# Side-chain replacements in a minibinder against an Acinetobacter DUF4844 domain-containing protein

Target sequence: MKLSSILFAISLFLLSAYCQASDSKPQSATIQQLRQFQQQDHFLPDNFLYTGIKNPQLKQKLNQNIADTSQAFIKLYESHTPPSKKQLLKILADGINQIDPYSLDTDDREQVAVSYEKFLDIIGLESSDGILNTWVYGEVINKLIEQKKSVKP

Starting binder sequence: MKKKLTKEEKEMIKILKKAILFLFVQQRKVMKNPDISDIDKFYLKKFYRIMLISLNQIVNALKS

Backbone model:
Amino acid sequence: MKLSSILFAISLFLLSAYCQASDSKPQSATIQQLRQFQQQDHFLPDNFLYTGIKNPQLKQKLNQNIADTSQAFIKLYESHTPPSKKQLLKILADGINQIDPYSLDTDDREQVAVSYEKFLDIIGLESSDGILNTWVYGEVINKLIEQKKSVKP
Amino acid sequence: MKKKLTKEEKEMIKILKKAILFLFVQQRKVMKNPDISDIDKFYLKKFYRIMLISLNQIVNALKS
């Protein structure tokens, strides 16, 4: 009986025990969904409801921002502590706020928000508590208010 | 020195923010509902956009 056969048997036994010990990842389905979401094109046309993004560099940049946010969620879920709502909303806010809403038309801003709302479905939150609305619509309103402040008496 | 919100202004902002949150969630539900035609979804999307922009304008005006 060769020493290599004994080491191989021990390795198989340890791998089996390790797999059983790690079966308690309650968020493993969430991580899988985040990995699949990370790889999607979020700006495909949808009938006449959304026409898509024609500029491929812009589309790639926005998909990368969403993928980076998905990766931040994955890292949080891979920690030893279940995520809190506050931690989840911080990642959501940090992710979408890296995208300049003034660089996008309203249809594209709304499509970014649709993609970030899908994170809510994956992480099990009902609402972004106003984060996504403020990004989509709050920035436009702030710009209009600034224009009003410059009106001379 | 700086504008401070009155009690009435703070309460109105709370009401408006609740309406904004409700409409934002309802828009998502409408767009996901397969029983609503694509034509109806097109006009409902425009309706929700107008309502959400208007409510955000009022909130920002109350804060300024």

The 64-residue binder lays two helices across a largely acidic site. Helix 1 meets the target around Glu117, Asp121 and Asp129, while helix 2 reaches from the target's Phe48 loop past Asp107 and Glu110 to Tyr137.

Nothing here is assayed: all structures and effects on binding are model predictions. Each design is compared with its parent, the best design so far, and its replacements carry forward only if it ranks higher.

## Phenylalanine 42 to aspartate, arginine 49 to valine, asparagine 56 to phenylalanine

On helix 2, Phe42 touches target Phe48, Arg49 pairs with target Asp107 and Glu110, and Asn56 hydrogen-bonds to target Asn133. The design ranks far lower and has no reliable pose. Lost packing and lost polar contacts may both contribute.

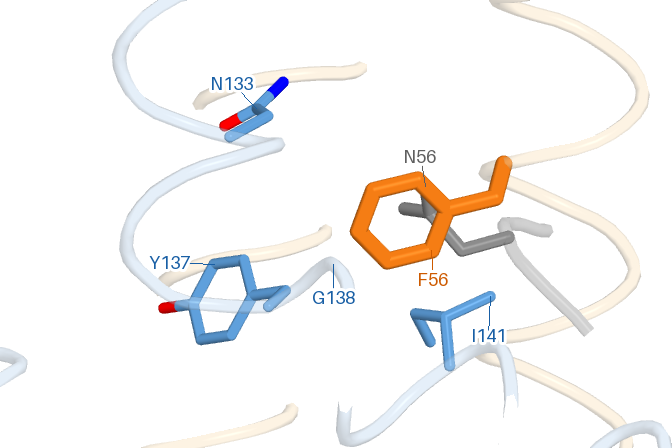
Asparagine 56 to phenylalanine, with the old side chain gray, the new one orange, and target residues including Asn133 and Tyr137 blue. The close-ups each come from a single predicted structure, whose polar contacts are dashed; the description keeps to bonds found in a majority of the models.

## Leucine 21 to phenylalanine

Leu21, on helix 1, rests against target Asp129. This replacement is expected to reduce affinity sharply. The binder's placement becomes uncertain, perhaps because a rigid ring fits poorly beside this loop.

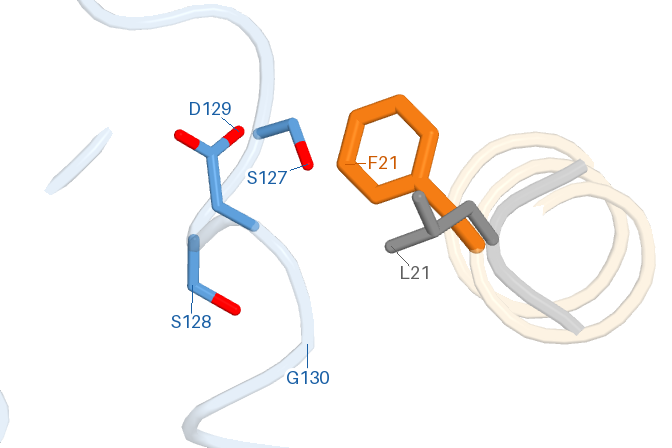
Leucine 21 to phenylalanine, overlaid on the parent's pose near target Ser127 and Asp129.

## Arginine 28 to glutamate, lysine 45 to tyrosine, arginine 49 to glutamate

All three binder residues form salt bridges to the target: Arg28 with Asp121, Lys45 with Glu110, and Arg49 with Asp107 and Glu110. The result ranks far lower, with no dependable contacts. Bringing negative charges to these acidic patches probably causes repulsion.

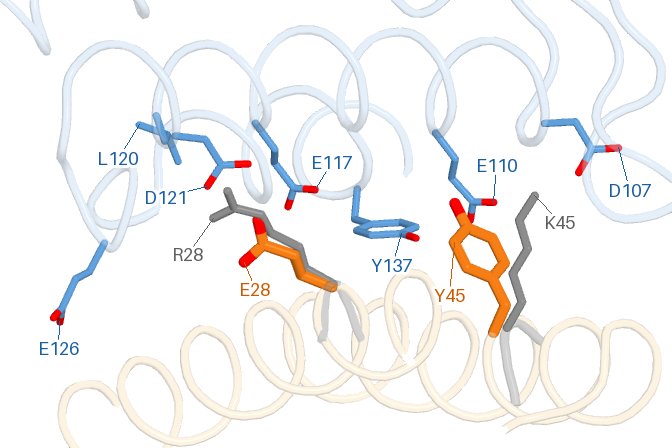
Arginine 28 to glutamate and lysine 45 to tyrosine, overlaid on the parent's pose near target Glu110 and Asp121.

## Arginine 28 to leucine

Besides its salt bridge, Arg28 on helix 1 lies against target Glu117. Leucine ranks far lower and leaves the pose unresolved. It cannot make a polar contact with target Asp121, which may explain the loss.

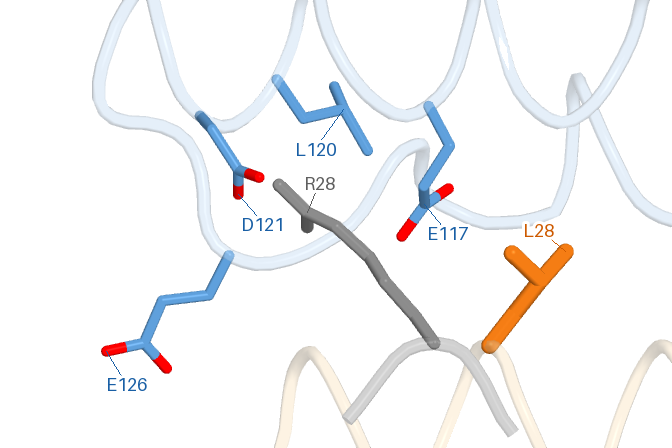
Arginine 28 to leucine, beside target Glu117 and Asp121.

## Phenylalanine 24 to glutamine

Phe24, on helix 1, sits among target Glu117, Leu132, Asn133 and Tyr137. Glutamine is expected to reduce affinity greatly. No clear interface emerges, and a flexible amide likely fills this space less well than the ring.

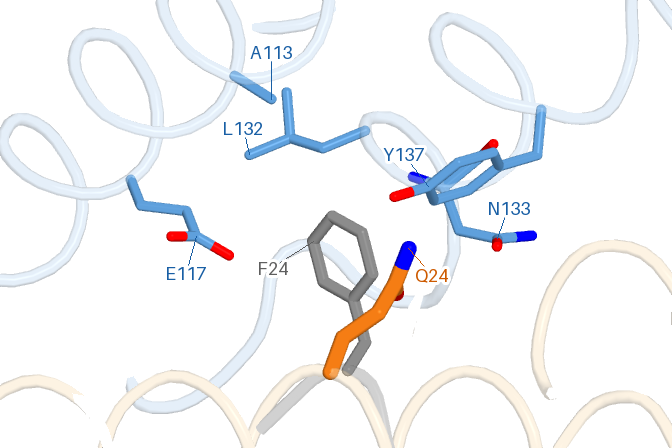
Phenylalanine 24 to glutamine, overlaid on the parent's pose near target Leu132 and Tyr137.

## Phenylalanine 24 to leucine, arginine 28 to serine, arginine 49 to phenylalanine

These replacements affect the binder's ring beside target Tyr137 and its salt bridges to target Asp121, Asp107 and Glu110. The design ranks far lower and cannot be placed reliably. Reduced packing and lost charge are both plausible causes.

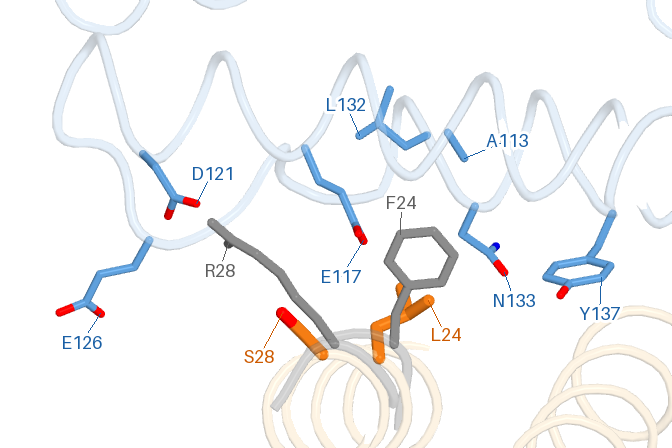
Phenylalanine 24 to leucine and arginine 28 to serine, overlaid on the parent's pose near target Asp121 and Tyr137.

## Arginine 28 to histidine, aspartate 38 to serine, asparagine 56 to leucine

Binder Arg28 pairs with target Asp121, while binder Asp38 and Asn56 hydrogen-bond to target Asn47 and Asn133, respectively. Together the replacements rank far lower. The new contacts are uncertain, but disturbed polar interactions on both helices may be responsible.

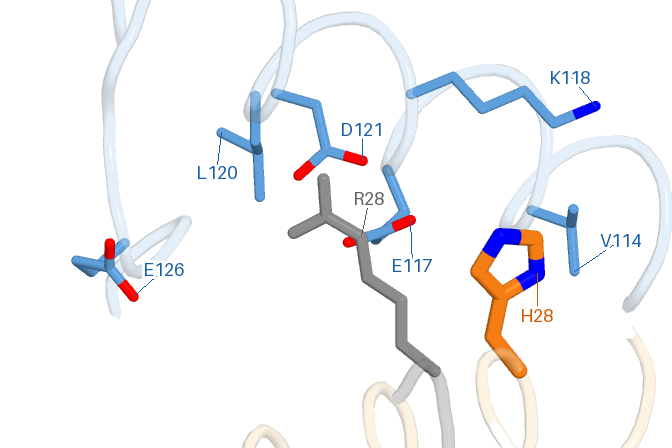
Arginine 28 to histidine, beside target Glu117 and Asp121.

## Lysine 45 to leucine

Lys45, on helix 2, bonds to the backbone of target Leu49 and pairs with target Glu110. Expected affinity is much reduced, and the pose is unsettled. Leucine lacks the charged amine that makes both interactions, the likely reason.

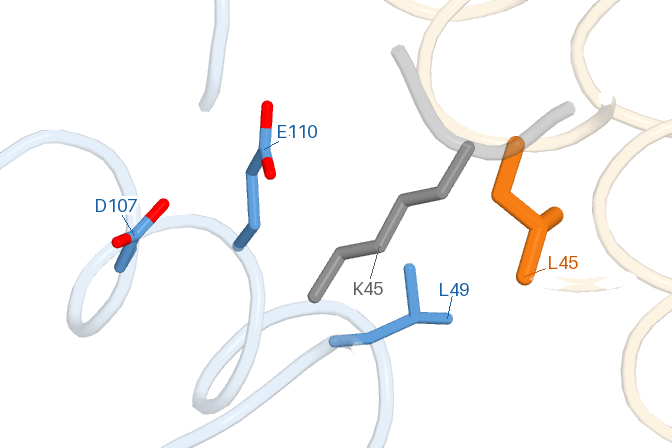
Lysine 45 to leucine, beside target Leu49 and Glu110.

## Lysine 41 to glycine

Binder Lys41 leans on target Leu49. With glycine, the design ranks far lower and lacks a trustworthy pose. Removing the side chain probably costs packing and may loosen helix 2.

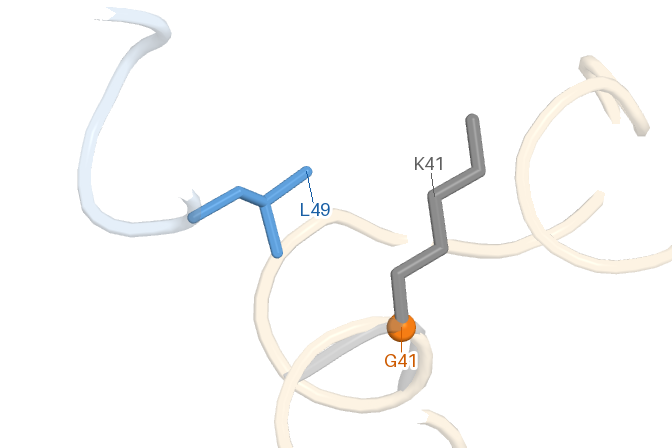
Lysine 41 to glycine, overlaid on the parent's pose near target Leu49.

## Arginine 49 to valine, glutamine 57 to isoleucine, asparagine 60 to glutamine

On helix 2, Arg49 contacts target Thr106, Asp107 and Glu110, Gln57 has no consistent partner, and Asn60 hydrogen-bonds to target Asn142. This combination ranks far lower, without a defined interface. The missing salt bridges are a likely cause, though their effect is not isolated.

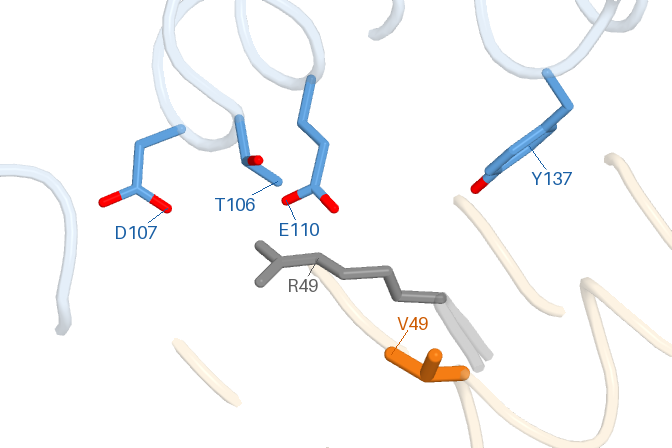
Arginine 49 to valine, beside target Asp107 and Glu110.

## Leucine 21 to isoleucine

In the parent, still the starting binder, Leu21 touches target Asp129. Isoleucine ranks higher and carries forward. It keeps that contact, while binder Val25 gains packing against target Ser127 and binder Lys29 a salt bridge to target Glu126. Different branching at the same size may seat helix 1 better along this loop.

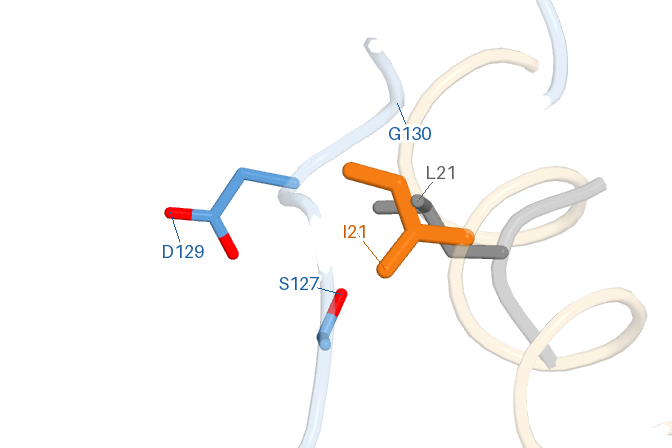
Leucine 21 to isoleucine, beside target Ser127, Asp129 and Gly130.

## Phenylalanine 24 to leucine, aspartate 38 to proline, isoleucine 53 to aspartate

Binder Phe24 and Ile53 both touch target Tyr137, and binder Asp38 contacts target Asn47 and Phe48. The design ranks far lower, with its placement in doubt. Poorer hydrophobic packing around the tyrosine is one possible explanation.

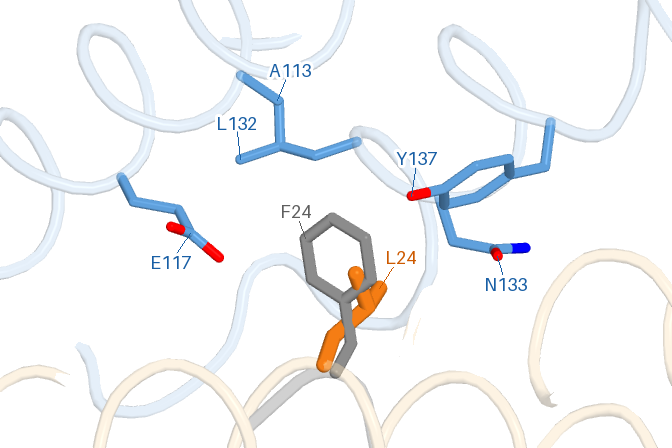
Phenylalanine 24 to leucine, overlaid on the parent's pose near target Leu132 and Tyr137.

## Arginine 28 to tryptophan

In the Ile21 parent, Arg28 touches target Glu117 and Leu120, pairs with Asp121 and hydrogen-bonds to the Glu126 backbone. Tryptophan is expected to reduce affinity greatly, and no reliable pose results. In this setting, the ring may not compensate for arginine's polar contacts.

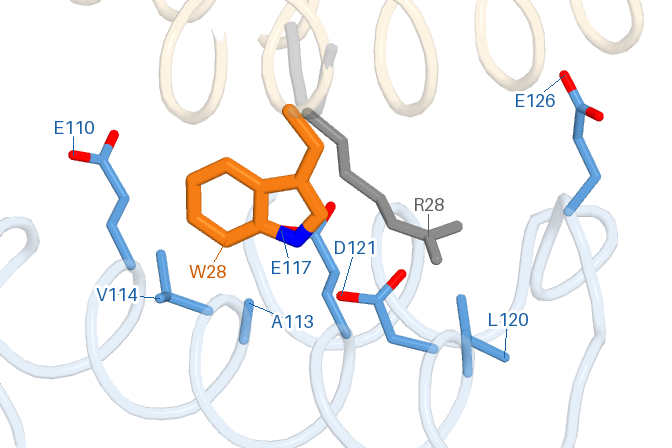
Arginine 28 to tryptophan, overlaid on the parent's pose near target Val114, Glu117 and Asp121.

## Glutamine 27 to lysine

Gln27, on helix 1, makes no lasting contact with the target. Lysine is expected to enhance affinity and is retained. It forms a salt bridge with target Glu117, an added attraction that probably explains the gain.

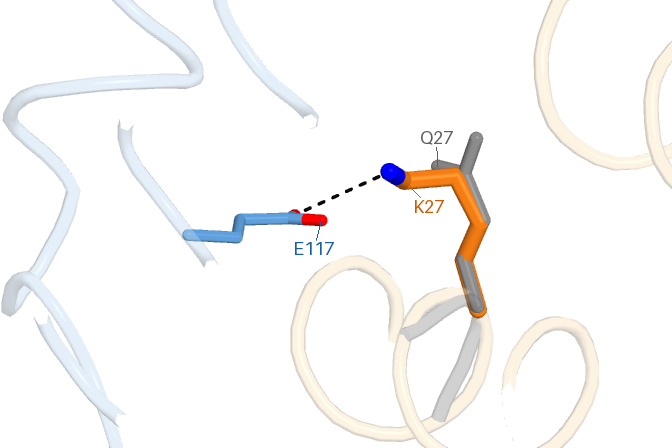
Glutamine 27 to lysine, beside target Glu117.

## Arginine 28 to tryptophan, alongside Lys27

The parent now carries Ile21 and Lys27, and its Arg28 still contacts target Glu117, Leu120, Asp121 and Glu126. Tryptophan again ranks far lower, leaving the interface uncertain. The neighboring lysine apparently does not make up for the arginine.

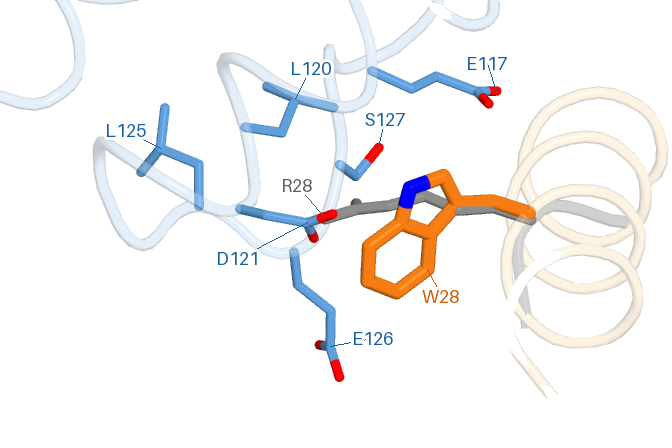
Arginine 28 to tryptophan, overlaid on the parent's pose near target Asp121 and Glu126.

## Isoleucine 21 to glutamate, arginine 28 to tryptophan, aspartate 38 to proline

Binder Ile21 touches target Asp129 and Gly130, binder Arg28 has the same four partners, and binder Asp38 contacts target Asn47 and Phe48. The design ranks higher, and all three replacements are kept.

Glu21 stays against target Asp129 and hydrogen-bonds to target Ser127 and the Gly130 backbone. Trp28 lies across target Val114, Glu117 and Lys118 and hydrogen-bonds to Asp121. Pro38 keeps only the contact with target Phe48, and binder Phe24 now also reaches target Val136.

Because tryptophan alone twice ranks far lower, its fit seems to depend on one or both accompanying replacements. The Glu21 hydrogen bonds might position helix 1 to accommodate the ring, but no single replacement can be credited.

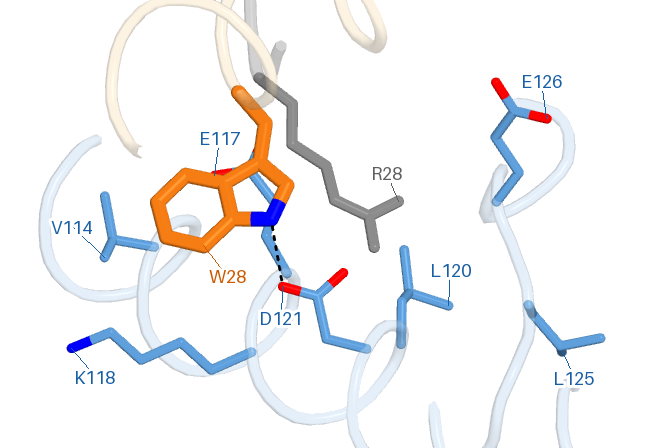
Arginine 28 to tryptophan, beside target Val114, Glu117, Lys118 and Asp121.

## The resulting binder and the target's preferences

The best design ranks far higher than the start and carries Glu21, Lys27, Trp28 and Pro38.

Final binder sequence: MKKKLTKEEKEMIKILKKAIEFLFVQKWKVMKNPDISPIDKFYLKKFYRIMLISLNQIVNALKS

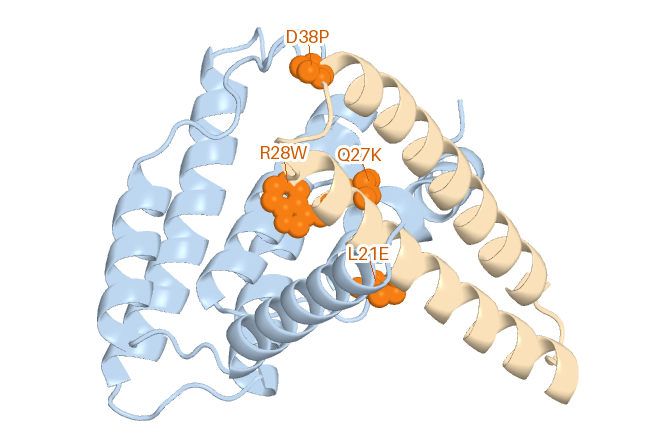
The final complex, with the target pale blue, the binder pale orange, and side chains that differ from the start as orange spheres.

On helix 1, the predictions favor aromatic Phe24 against target Leu132, Val136 and Tyr137, with lysines at 27, 29 and 32 pairing with target Glu117, Glu126 and Asp121. Binder position 21 suits isoleucine, or glutamate in the final combination, but not phenylalanine. Position 28 appears to need a long side chain that donates a hydrogen bond to target Asp121: arginine, or tryptophan when accompanied by Glu21 and Pro38.

On helix 2, the favored design packs Pro38, Ile39 and Phe42 against target Phe48, and Leu52, Ile53 and Asn56 against target Tyr137. It keeps Lys41 and Lys45 at target Leu49, although Lys45 ends with only its backbone hydrogen bond. Binder Arg49 supplies positive charge to target Asp107 and Glu110, but is never replaced on its own.

The predictions argue against removing the ring at binder position 24, placing glycine at 41 or leucine at 45, and putting acidic side chains at 28 and 49. They also suggest that a replacement disfavored alone can suit the site once other positions change.